# Redesigning a minibinder against a Spo0A homolog

The target was the stage 0 sporulation protein A homolog from Clostridiaceae.

Target sequence: MMQKGKIIIAVGNIETATKLKTLLTQEGYDIIALCTSGNELIRLVMQYSPDLVLVGYKFKDMSLLDAYENLVDYTSFLALVNEPYRSYIEEDTDIYCMGTKISSVLLTNAIDLIFQSKRRIKKLKQKVEKLEHTLEDRKLIEKAKGQLMSTSGLTENEAFRYMQKISMDSGRRMKDIASLILQELE

Starting binder: NKEELKKEFEKRFKKVKKAAEKYGASEKIRRRLEKLYKIYKEDDFDDEQLELLIDELKFLYKRVMSEN

All structures here were computer models, and the binding effects were predicted from their interfaces rather than measured.

## Helix 3 and its neighbours

Round 1 paired L53F with N68S and was predicted to strengthen binding. In the binder's helix 3, F53 packed against target Y85 as the leucine had, while binder I39 gained contact with target P84 and S87. A larger, aromatic side chain may have suited this patch of rings. Position 68 had no steady contact either way, though neither swap was tested alone. Both went into the current lead.

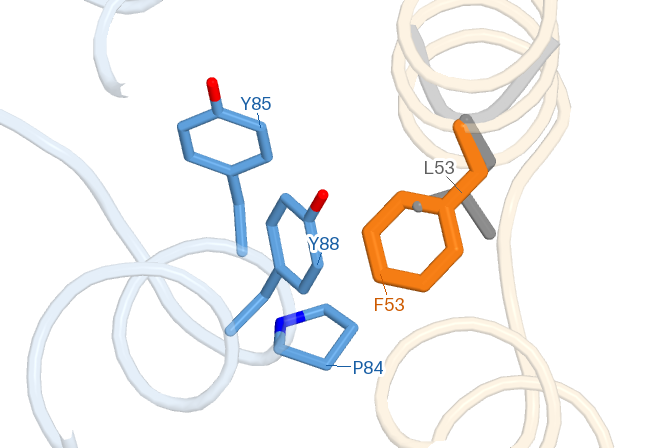
L53F near target P84, Y85 and Y88, with the old side chain gray, the new one orange and target residues blue. Each close-up shows one of several predicted models, with close polar atoms joined by dashes; the text counts only contacts that most of the models share.

In round 2, K35N and F59Y were predicted to weaken binding sharply, and were dropped. In helix 2, N35 lay against target E91 instead of Y88, and binder K28 stopped packing on target E69. Y59 kept the phenylalanine's contacts with target D61, M62 and S63, so any cost of its hydroxyl was not evident from them.

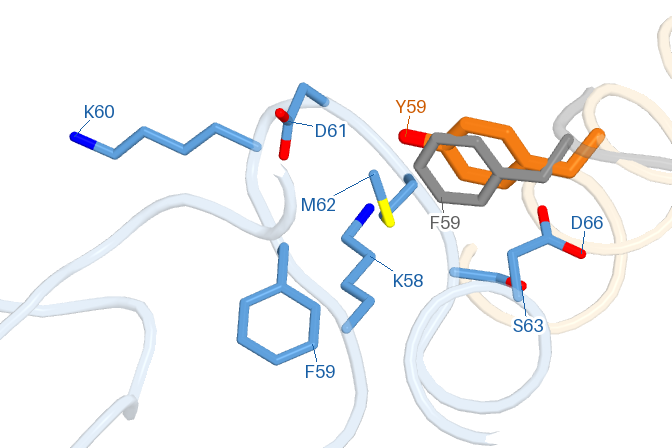
F59Y beside the target stretch from K58 to S63, and D66.

Round 3 brought F59Q and L60V, with a large predicted loss of binding. Q59 reached only target M62, suggesting that a flexible amide covered this loop less well than a flat ring. V60 gave up the leucine's marginal contact with target Y88, and binder D55 no longer packed on target K58. The lead stood.

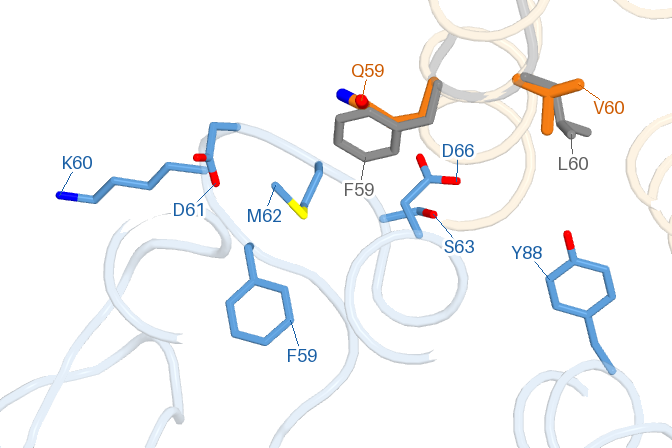
F59Q and L60V with target residues F59 to S63, D66 and Y88.

K35Q with E56L, in round 4, was predicted to be very damaging and was discarded. E56, in helix 3, had hydrogen-bonded to the target hydroxyls of S63, Y85 and Y88. Leucine could only pack, against target L65 and Y88, while Q35 just grazed Y88. The binder adopted a different pose, perhaps for want of that polar anchor.

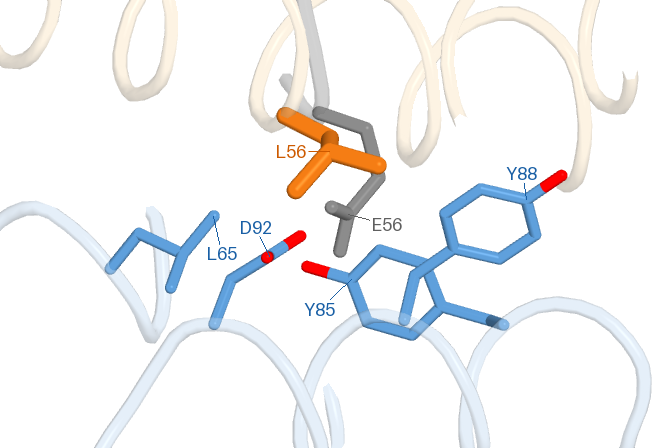
E56L near target L65, Y85, Y88 and D92, with the old binder laid onto the new pose.

## The acidic patch at target D66 and E69

Round 5 combined R32E and F45Y, which were predicted to weaken binding severely. R32, in helix 2, had formed salt bridges with target D66 and E69, and had packed on target L65 and hydrogen-bonded to its backbone. Binder F45, in a loop, had rested on target P84. The rejected variant could not be placed reliably, so charge repulsion at position 32 was only a plausible explanation.

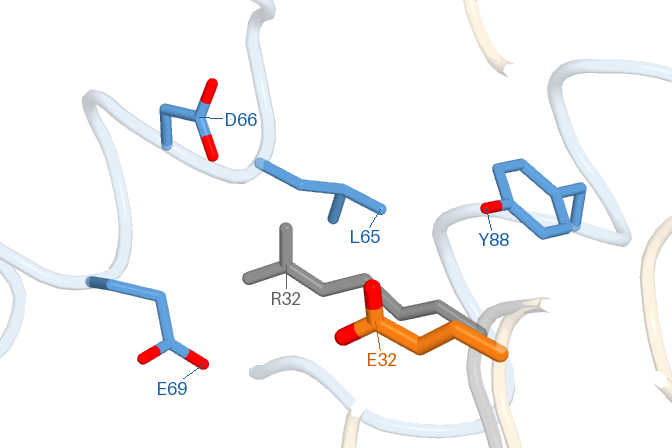
R32E with target L65, D66, E69 and Y88.

The swaps of round 6, K28T and K62A, were predicted to be tolerated, leaving binding about the same. T28 lost the lysine's salt bridge to target E69, and A62 lost a faint contact with target D61. Both lysines therefore seemed dispensable, but with nothing gained the lead was unchanged.

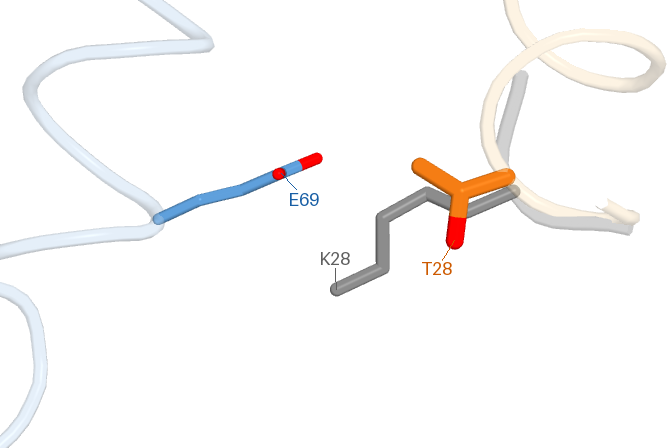
K28T beside target E69.

## Around target Y85 and Y88

For round 7, Q49H and E56D, the prediction was much weaker binding. In helix 3, H49 preserved the glutamine's hydrogen bond to the backbone of target E83 and its packing on P84. D56 still bonded to target Y85 and Y88, but lost its bond to S63 and its packing on Y88. Binder K28 and D43 also lost packing contacts. The shorter acid may have lacked the necessary reach, and the pair was set aside.

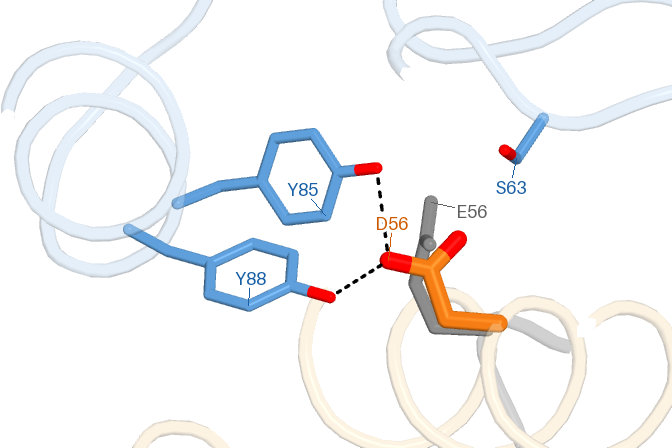
E56D with target S63, Y85 and Y88.

Round 8 tried K35A and R63Q, a pair predicted to be highly damaging. A35 scarcely reached target Y88, and Q63, in helix 3, lost the arginine's salt bridges to target D66 and E69. Binder R32 lost its bridge to D66 as well. Poorer charge pairing may have contributed, and neither swap was kept.

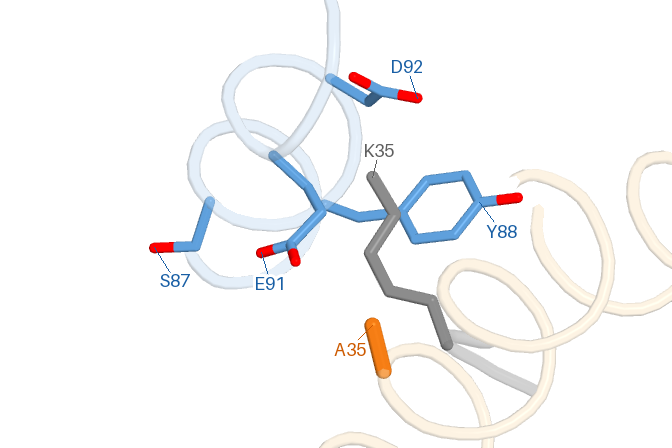
K35A near target S87, Y88, E91 and D92.

Q49Y and E56L followed in round 9 and were predicted to weaken binding greatly. Y49 kept the backbone bond to target E83 and added packing there, but L56 again traded hydrogen bonds for packing on target L65 and Y88. The pose shifted, with binder R32 leaving target L65 and D66 for Y88 and E91. Both leucine variants had now moved and been rejected, pointing to a need for glutamate's polar tip.

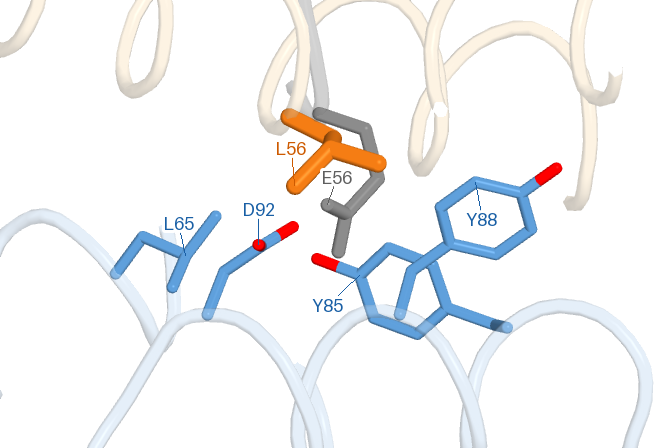
E56L with target L65, Y85, Y88 and D92, the old binder laid onto the new pose.

In round 10, I39W plus F53V was predicted to do heavy damage. W39, in helix 2, retained target S87 and Y88 but lost P84, and V53 no longer reached Y85. Bulk at one position apparently could not replace packing lost at the other, so the lead kept I39 and F53.

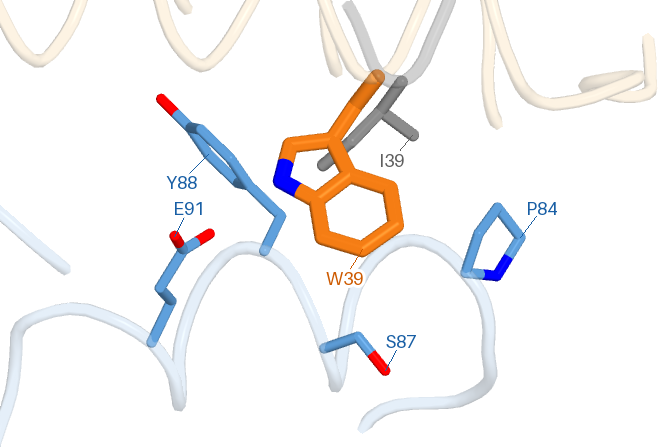
I39W among target P84, S87, Y88 and E91.

## The binder loop and the helices beside it

Round 11 introduced R12V and D43Y, which were predicted to be advantageous. Position 12, in helix 1, made no steady target contact before or after. In the loop, Y43 packed on target P84 as the aspartate had, and binder F53 now reached P84 too. A ring probably suited the proline, and removing an acid near target E83 may have helped, although an indirect effect of V12 remained possible. This became the current lead.

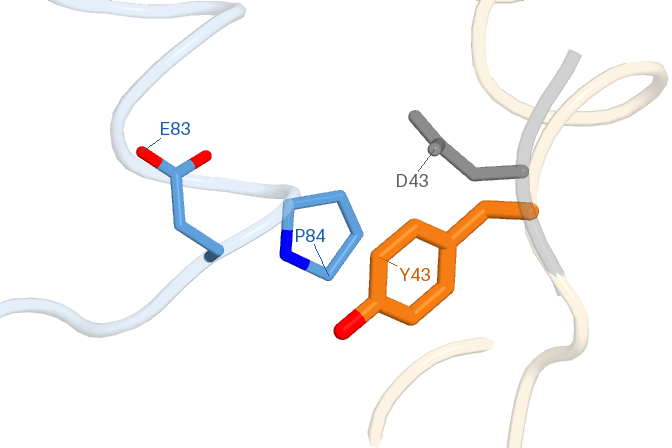
D43Y beside target E83 and P84.

K35A and Y43R, in round 12, were predicted to leave binding essentially unchanged and were not adopted. A35 still packed on target Y88 but lost the salt bridge to E91 and the hydrogen bond to the S87 backbone. R43 stayed on target P84, adding a salt bridge to E83 and a hydrogen bond to S87, and binder Q49 gained bonds too. Either gains offset losses or K35 mattered little, which would implicate R63Q in round 8.

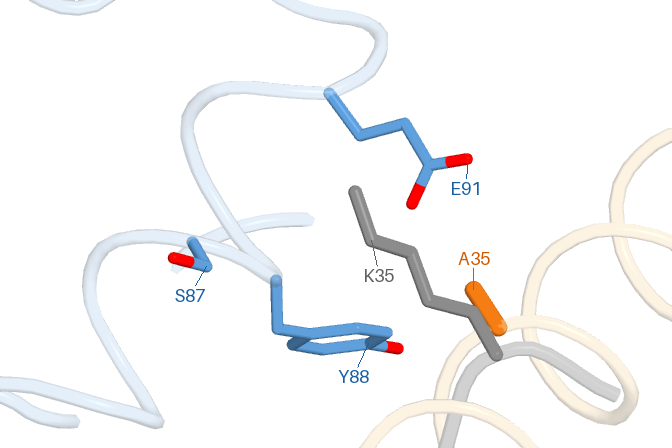
K35A with target S87, Y88 and E91.

Round 13, L36M with R63F, was predicted to weaken binding. M36, in helix 2, packed on target Y88 just as leucine had, whereas F63 lost the salt bridges to target D66 and E69 and found no steady partner. Binder F53 gained packing on target Y88, and E56 lost packing on Y85. The missing charge seemed the likelier cause, and the lead stayed.

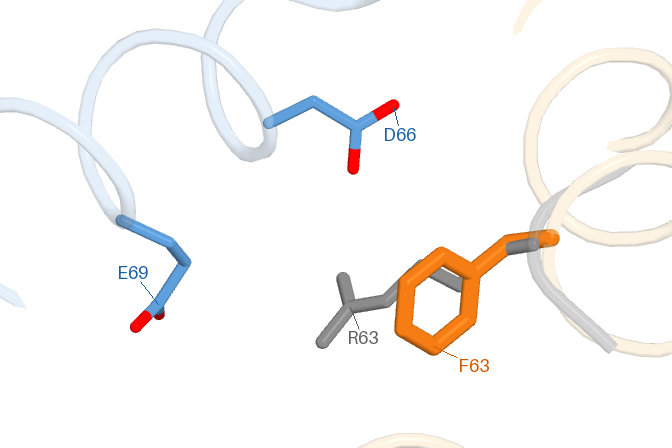
R63F near target D66 and E69.

With R32N and E56R in round 14, predicted binding fell steeply, and both were dropped. The swaps removed the arginine paired with target D66 and E69 and reversed the charge facing target S63, Y85 and Y88. The model gave no trustworthy placement, so the new contacts could not be read.

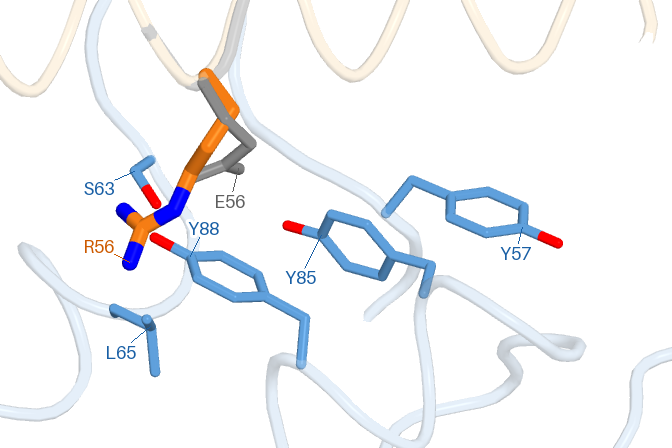
E56R near target Y57, S63, L65, Y85 and Y88, with the variant laid onto the earlier design's pose.

## The target loop from Y57 to S63

Round 15 made the swaps F45L and L52D, and was predicted to strengthen binding. L45 kept the packing on target P84. In helix 3, L52 had lain against target Y57 and K58; D52 instead formed a salt bridge with K58, and packed on and hydrogen-bonded to Y85, which binder E56 released. Binder Y43 gained hydrogen bonds to target E83 and S87. An acid plausibly suited this lysine and hydroxyl better than leucine, though its effect was not isolated. Both swaps joined the lead.

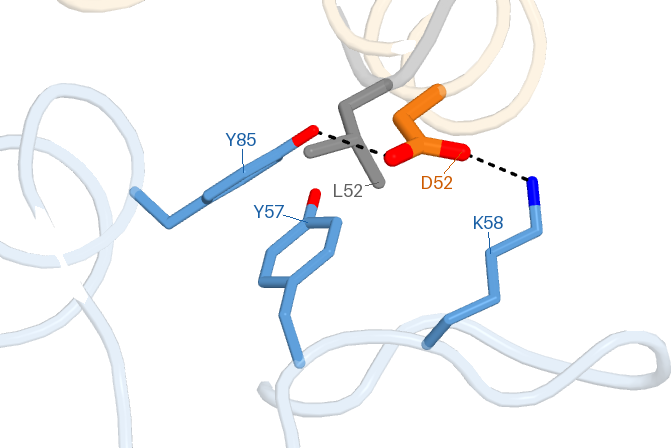
L52D with target Y57, K58 and Y85.

In round 16, R32I and F59T were predicted to be severely damaging. I32 kept only the packing on target Y88, losing L65 and the salt bridges to D66 and E69. T59 left target D61, M62 and S63 and merely brushed D66. Binder D55 and R63 also lost salt bridges, to target K58 and D66 respectively, and a new one from binder K35 to target D92 apparently did not compensate. The pair was rejected.

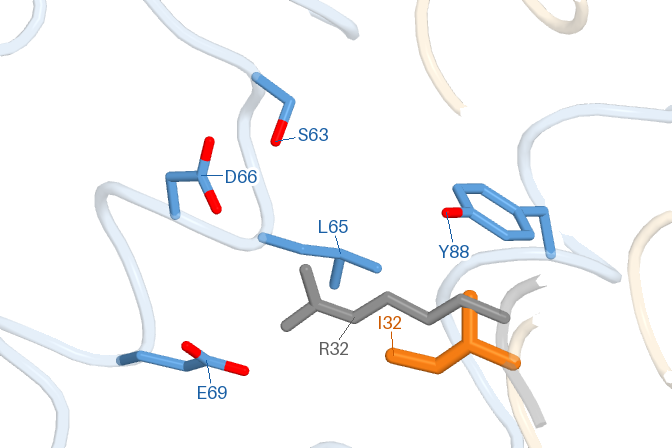
R32I with target S63, L65, D66, E69 and Y88.

## What this target wants

The best design was the lead from round 15, carrying R12V, D43Y, F45L, L52D, L53F and N68S. It had a confidently modelled interface and was predicted to bind far better than the start.

Final binder: NKEELKKEFEKVFKKVKKAAEKYGASEKIRRRLEKLYKIYKEYDLDDEQLEDFIDELKFLYKRVMSES

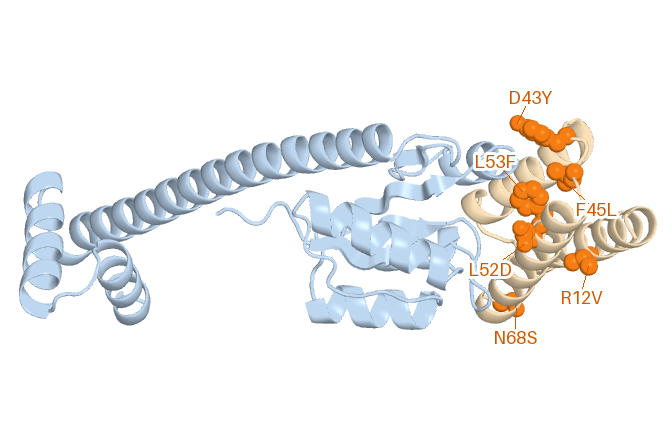
The final complex, with the target pale blue, the binder pale orange and side chains that differ from the start as orange spheres.

Because swaps came in pairs, the preferences of single positions were inferred. The predictions favored arginines at binder positions 32 and 63, facing target D66 and E69, and a phenylalanine at binder 59 over target D61, M62 and S63. They also favored glutamate at binder 56, bonded in the final model to target Y57, S63 and Y88, and aspartate at binder 52, beside target K58 and Y85.

Across target P84, Y85 and Y88, the preferred packing came from binder L36, I39, L45 and F53, with tyrosine or perhaps arginine at 43. Binder K28 and K62 appeared expendable, as did K35 in one pairing. The changes to avoid were those replacing R32, E56, F59 or R63, or shrinking F53 to valine: every such variant was predicted to bind more weakly, even with swaps as conservative as E56D and F59Y.